# Side-chain requirements of a minibinder against RelE

An arginine on a strand of the bacterial addiction module toxin RelE stood at the centre of the site studied here, between a patch of nonpolar side chains and a cluster of further basic ones. The binder was a 63-residue miniprotein that presented two helices to this surface. All structures and outcomes were computed, with a predicted interface standing in for any laboratory measurement.

Target sequence: MYSVLYTREAKESIGRLSLKKKRQIKAAVERIACNPAIGKYLTGDLKGLLSYRSGDYRIIYRIYHKEITVIIVTVAHRKDVYK

Starting binder: MSEEERERKERLLKATAAQILAAMERDRQLVRAGDKASDEEIENSLAEIHALFDRYDELEALQ

Folding the sequences together gives this model.
Amino acid sequence: MYSVLYTREAKESIGRLSLKKKRQIKAAVERIACNPAIGKYLTGDLKGLLSYRSGDYRIIYRIYHKEITVIIVTVAHRKDVYK
Amino acid sequence: MSEEERERKERLLKATAAQILAAMERDRQLVRAGDKASDEEIENSLAEIHALFDRYDELEALQ
């Protein structure tokens, strides 16, 4: 299981989400930590990053294999129009 | 797929990846603004990034 670190931006973005979405993202991060290869490698200016999609959101992360660490770079999601 | 189609797909993927990077950098600036940025501005920023990643996935899936 890989260690997980968050960028400042990722912490702030996650912190603004509803409790339900925070729990969903935590579960996805745990899956990534158990198997970082489940995401897709990106190309071009995003080379070196991976994207993992779950439902209406995705987690952008980087793997440091030698350090056995995943860094969560950002979380993106659809707008929540229902409250 | 033909070599021309493959090259076009690659160009579109690279262009979309550049758009995503720019959107993520804009989001970073909004986060750094703290209380100056409204919750709506930040939510719109994250939704833009999500939509661009959806387009990236659609382009990647083209055959």
């Amino acid at each position: 299981m890989y260690s997980v670190l968050y960028t400042r931006e990722a912490k702030e973005s996650i912190g603004r989400l509803s409790l339900k979405k925070k729990r969903q993202i935590k579960a996805a991060v745990e899956r990534i930590a158990c198997n970082p290869a489940i995401g897709k490698y990106l190309t071009g200016d995003l080379k070196g990053l991976l994207s993992y999609r779950s439902g209406d959101y995705r987690i952008i992360y980087r793997i440091y294999h030698k350090e056995i660490t995943v860094i969560i770079v950002t979380v993106a999601h659809r707008k929540d129009v229902y409250k | 797929m033909s070599e021309e189609e493959r090259e076009r797909k690659e160009r579109l993927l690279k262009a979309t990846a550049a758009q995503i990077l720019a959107a993520m950098e804009r989001d970073r600036q909004l986060v750094r603004a703290g209380d100056k940025a409204s919750d709506e501005e930040i939510e719109n920023s994250l939704a833009e990034i999500h939509a661009l990643f959806d387009r990236y996935d659609e382009l990647e899936a083209l055959q």

In the starting model, that arginine, Arg58, met Phe53, Asp54 and Asp57 of the binder's second helix, while the first helix lay against target Glu9, Glu12, Asp45 and Leu46. Each candidate was made from the best design so far, the current lead, and compared with it. All mutations were in the binder.

## 1. Position 57

With glutamate in place of Asp57, predicted affinity rose relative to the starting design. On the second helix, aspartate had formed a salt bridge with target Arg58 alone, whereas glutamate also reached Arg53. The extra methylene plausibly gave the carboxylate better access to this basic pair. Nearby, binder Tyr56 shifted from target Leu42 to Leu46, and binder Phe53 lost touch with the latter. This candidate became the current lead.

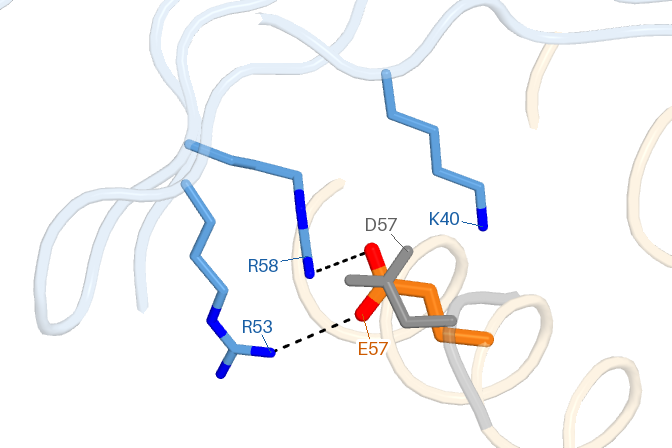
Glutamate in place of Asp57 near target Lys40, Arg53 and Arg58, with the old side chain in gray, the new one in orange and target residues in blue. Throughout, dashed lines are the polar contacts of just the one model drawn; a bond that most other predictions lack is treated as absent in the text.

## 2. Positions 31 and 44

Carrying isoleucine in place of both Val31 and Asn44, the binder was impaired in predicted binding. On the first helix, Ile31 kept valine's contacts with target Glu9 and Glu12 but lost Arg8. On the second, Asn44 had hydrogen-bonded to target Lys79, which the nonpolar isoleucine only grazed. Either loss could have been responsible, and neither mutation was kept.

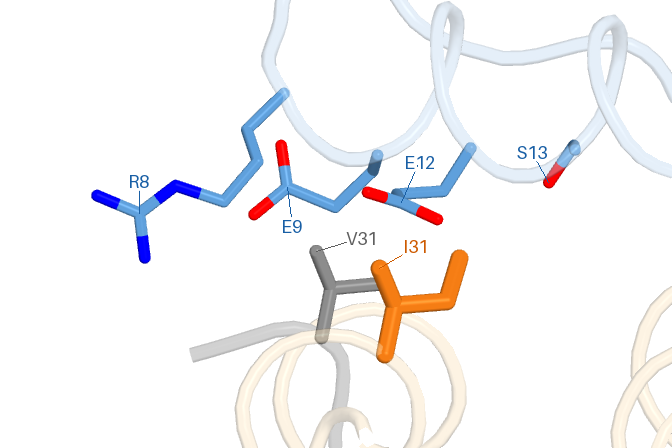
Isoleucine in place of Val31, beside target Arg8, Glu9, Glu12 and Ser13.

## 3. Position 43

Arginine in place of Glu43 left a much weaker predicted binder, and the candidate was discarded. Glutamate had rested against target Lys79 from the second helix, but the mutant could not be placed reliably on the target. A positive charge near that lysine probably introduced repulsion.

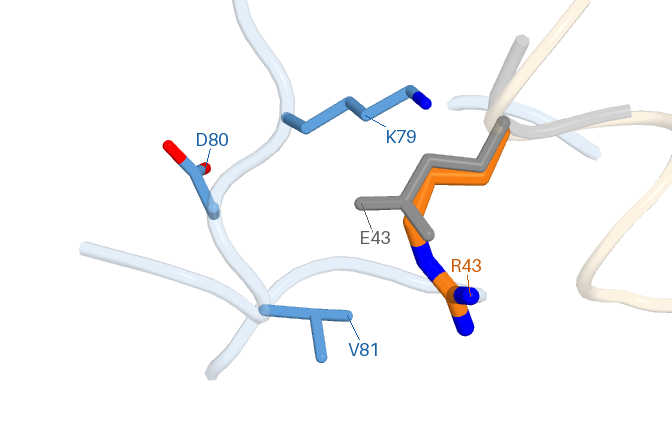
Arginine in place of Glu43, overlaid on the earlier pose near target Lys79, Asp80 and Val81.

## 4. Position 17

Against the current lead, the candidate with leucine in place of Ala17 lost heavily on predicted affinity. The alanine methyl on the first helix had packed against target Leu46, and with leucine no dependable complex emerged. Although both side chains are nonpolar, the space beside this target loop was probably too tight for the larger one. Alanine stayed.

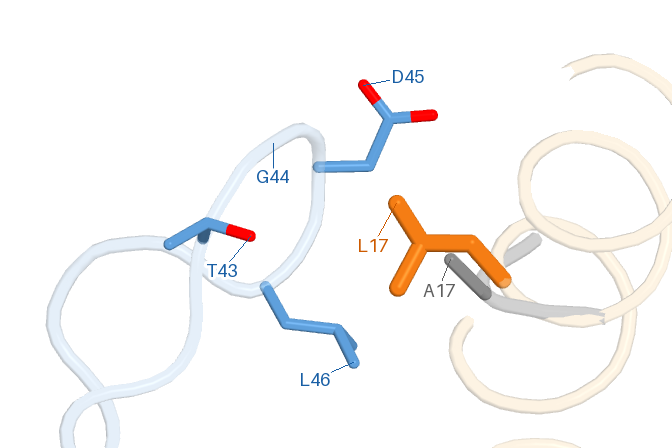
Leucine in place of Ala17, overlaid on the earlier pose beside target Thr43, Gly44, Asp45 and Leu46.

## 5. Position 50

For the candidate with serine in place of His50, predicted affinity fell. From the second helix, histidine had hydrogen-bonded to target Arg58 and packed against it, as well as against Ala76, His77 and Arg78. Serine reached only Ala76 and His77, presumably leaving much of this space unfilled. A new salt bridge from binder Asp54 to target Arg78 did not compensate, and histidine was retained.

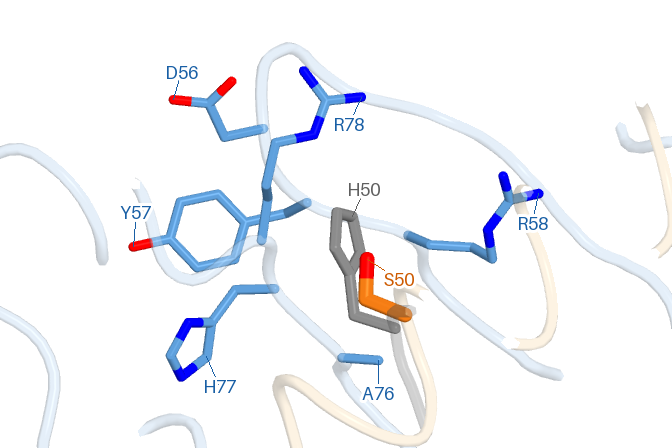
Serine in place of His50, among target Arg58, Ala76, His77 and Arg78.

## 6. Positions 31 and 42

With lysine in place of both Val31 and Ile42, predicted binding was severely impaired. Valine had contacted target Arg8, Glu9 and Glu12, and Ile42, on the second helix, had leaned on Arg16. The model settled on no trustworthy arrangement for the mutant. Each lysine replaced compact nonpolar packing with a positive charge near an arginine, a possible cause, but their effects could not be separated. Both were dropped.

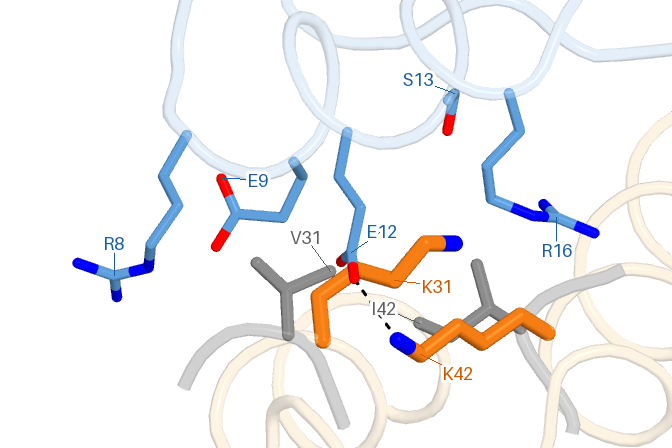
Lysine in place of Val31 and Ile42, near target Arg8, Glu9, Glu12 and Arg16.

## 7. Positions 31, 50 and 57

Isoleucine in place of Val31, glutamate in place of His50 and aspartate in place of Glu57 together made a far weaker predicted binder. Its position on the target was too uncertain for contacts to be read. The mutations disturbed packing near target Arg8, removed the ring beside Arg58 and shortened the acid that had reached Arg53. No single one could be blamed, and the current lead stood.

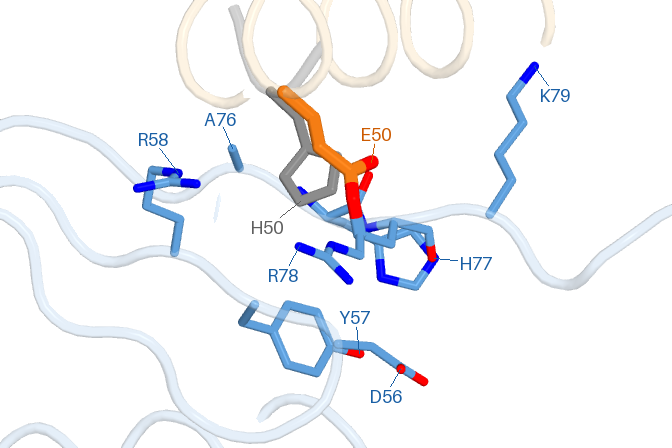
Glutamate in place of His50, among target Asp56, Arg58, His77 and Arg78.

## 8. Position 53

The candidate with aspartate in place of Phe53 lost to the current lead by a wide margin in predicted affinity. The phenyl ring, on the second helix, had covered target Leu42, Arg58 and Ile60, and without it no credible binding mode was found. Although aspartate could in principle pair with arginine, this largely nonpolar patch appeared to need a hydrophobic partner. Phenylalanine remained.

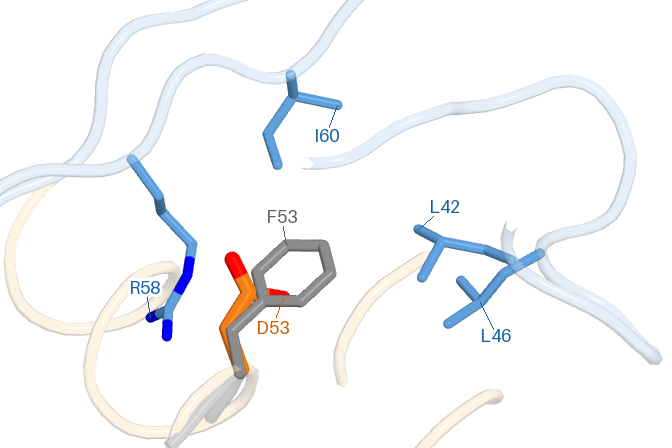
Aspartate in place of Phe53, overlaid on the earlier pose with target Leu42, Leu46, Arg58 and Ile60.

## 9. Position 56

With serine in place of Tyr56, predicted affinity fell steeply. Tyrosine, one helical turn beyond binder Phe53, had packed against target Leu46, while the serine candidate could not be docked with confidence. Serine offers a hydroxyl but no ring, so lost nonpolar bulk was the likely cause. The mutation was set aside.

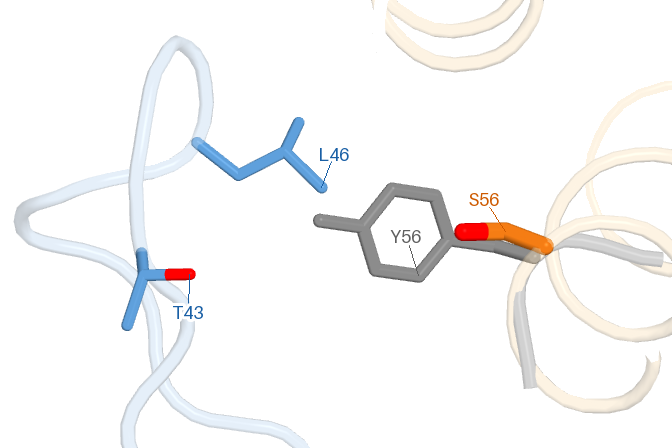
Serine in place of Tyr56, overlaid on the earlier pose beside target Thr43 and Leu46.

## 10. Positions 44 and 50

Carrying aspartate in place of Asn44 and phenylalanine in place of His50, the binder showed improved predicted binding. Asp44 turned the hydrogen bond with target Lys79 into a salt bridge. Phe50 gave up histidine's hydrogen bonds but kept its packing partners and added target Asp56 and Tyr57. Together with the serine result, this suggested that filling the space mattered more than hydrogen bonding, although Asp44 may have supplied some or all of the gain. Both mutations entered the current lead.

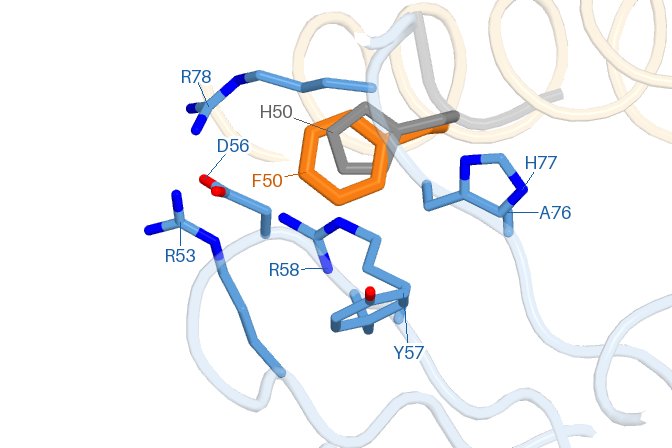
Phenylalanine in place of His50, among target Asp56, Tyr57, Arg58, Ala76, His77 and Arg78.

## 11. Position 27

Asparagine in place of Asp27 produced a stronger predicted binder. Both side chains, on the first helix, made only glancing contact with target Glu9 and Thr74, so direct contacts did not explain the result. Removing a negative charge near Glu9 may have eased repulsion. Elsewhere, binder Lys14 gained a salt bridge with target Asp45, and binder Tyr56 lost a hydrogen bond to target Thr43. Asn27 was carried forward.

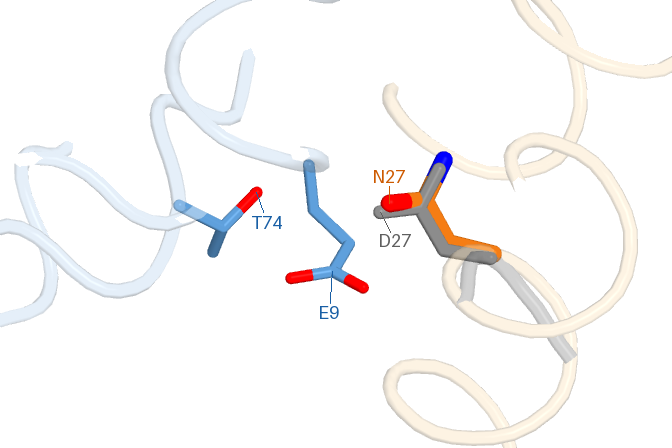
Asparagine in place of Asp27, near target Glu9 and Thr74.

## 12. Position 60

Against the current lead, the candidate with leucine in place of Glu60 lost on predicted affinity. Near the end of the second helix, glutamate had formed a salt bridge with target Lys40, whereas leucine found no lasting partner. Binder Glu57 took up Lys40 and Tyr56 regained target Thr43, but the bridge from binder Lys14 to target Asp45 disappeared. An acid seemed better suited to this edge of the site, and Glu60 stayed.

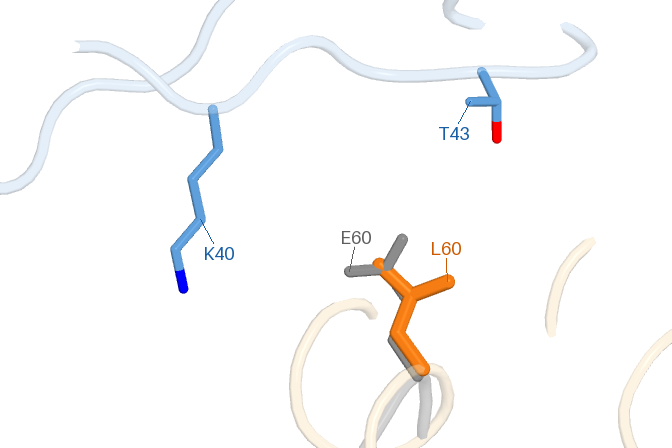
Leucine in place of Glu60, near target Lys40 and Thr43.

## 13. Positions 21, 31 and 44

With threonine in place of Leu21 and isoleucine in place of both Val31 and Asp44, predicted affinity fell sharply. Thr21, on the first helix, scarcely reached target Asp45 and Leu46, against which leucine had packed. Ile31 again lost target Arg8, and Ile44 forfeited the salt bridge with Lys79.

Some new packing appeared elsewhere, but binder Lys14 and Tyr56 lost their links to target Asp45 and Leu46, and binder Ala47 lost its backbone hydrogen bond with target His77. The decline could not be assigned to one mutation, and none was kept.

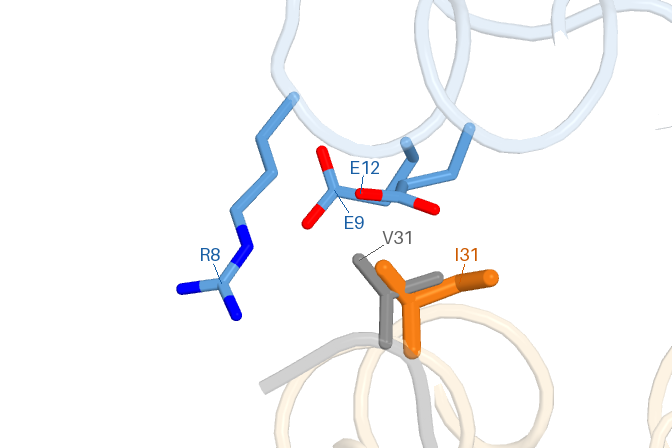
Isoleucine in place of Val31, beside target Arg8, Glu9 and Glu12.

## 14. Positions 28, 46 and 57

Carrying glutamate in place of Arg28, isoleucine in place of Leu46 and glutamine in place of Glu57, the binder was greatly impaired in predicted binding. Binder Arg28 and Glu57 had formed salt bridges with target Glu9 and Arg58, respectively, and binder Leu46 had packed against target Ser13 and His77. No reliable complex was obtained. Reversing one charge, neutralising another and moving a side-chain branch could each have contributed. All three mutations were dropped.

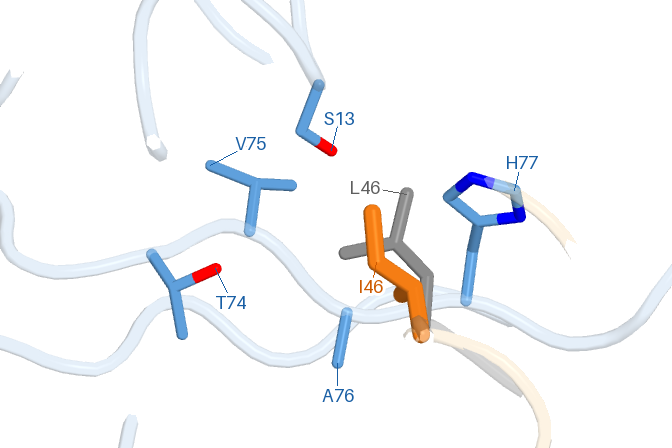
Isoleucine in place of binder Leu46, overlaid on the earlier pose near target Ser13, Ala76 and His77.

## 15. Position 43

Aspartate in place of Glu43 left a binder predicted to be about equally good. In the current lead, Glu43 formed a salt bridge with target Arg16, and the shorter acid preserved it, which probably explained the tolerance. Binder Leu46 gained contact with target Ala76, and binder Tyr56 hydrogen-bonded to target Thr43, without clear benefit. The current lead was unchanged.

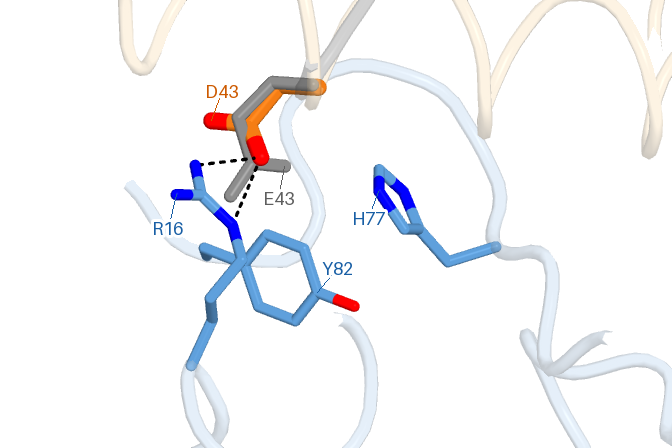
Aspartate in place of Glu43, near target Arg16, His77 and Tyr82.

## 16. Positions 42, 43 and 56

The candidate with leucine in place of Ile42, serine in place of Glu43 and tryptophan in place of Tyr56 won on predicted affinity. The first two mutations gave up packing and a salt bridge with target Arg16, leaving only light contact. Trp56, however, spanned target Leu42 and Leu46, where tyrosine had reached only the latter. Binder Leu46 and Phe50 also gained target Ala76 and Arg53, respectively, while the backbone bond from binder Ala47 to target His77 was lost.

The larger ring was a plausible source of the gain, though it was never tested alone. All three mutations were adopted.

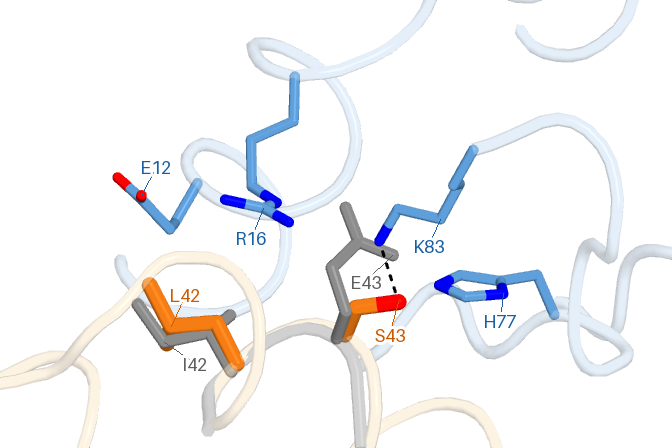
Serine in place of Glu43 and leucine in place of Ile42, near target Glu12, Arg16, His77 and Lys83.

## The best design and the preferences of the site

The last candidate was the best overall, with a confidently modelled interface and far stronger predicted binding than the starting design. It had acquired Asn27, Leu42, Ser43, Asp44, Phe50, Trp56 and Glu57.

Final binder: MSEEERERKERLLKATAAQILAAMERNRQLVRAGDKASDEELSDSLAEIFALFDRWEELEALQ

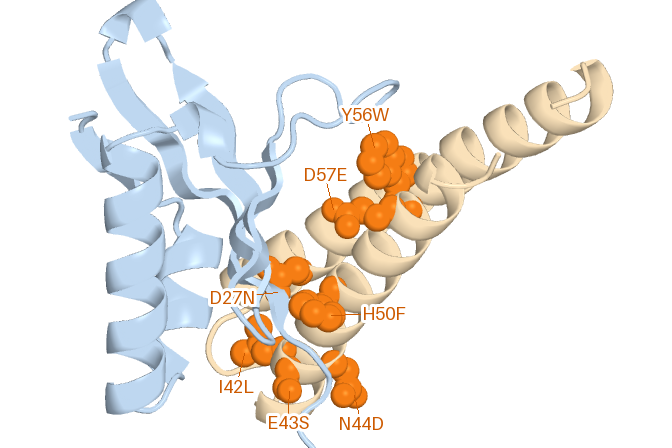
The whole final complex, with the target in pale blue, the binder in pale orange and the side chains that differ from the start as orange spheres.

The predictions favoured a row of aromatic side chains on the second helix: Phe50 between target Arg58 and the Ala76–Arg78 segment, Phe53 over target Leu42 and Ile60, and a large ring at position 56 against target Leu42 and Leu46. The first helix completed the packing around target Leu46 with a small Ala17 beside Ile20 and Leu21. Binder Val31 and Leu46 were also worth retaining, although they were only ever changed alongside other residues.

Around this core, the models favoured complementary charge. Binder Asp54, Glu57 and Glu60 faced target Arg53, Arg58 and Lys40, binder Asp39 met target Arg16, and binder Lys14 met target Asp45. Neutral asparagine was preferred to aspartate at position 27, and position 43 accepted either acid or, in combination, serine. The predictions argued against small polar side chains at the aromatic positions, added bulk at position 17, leucine at position 60 and a positive charge at position 43.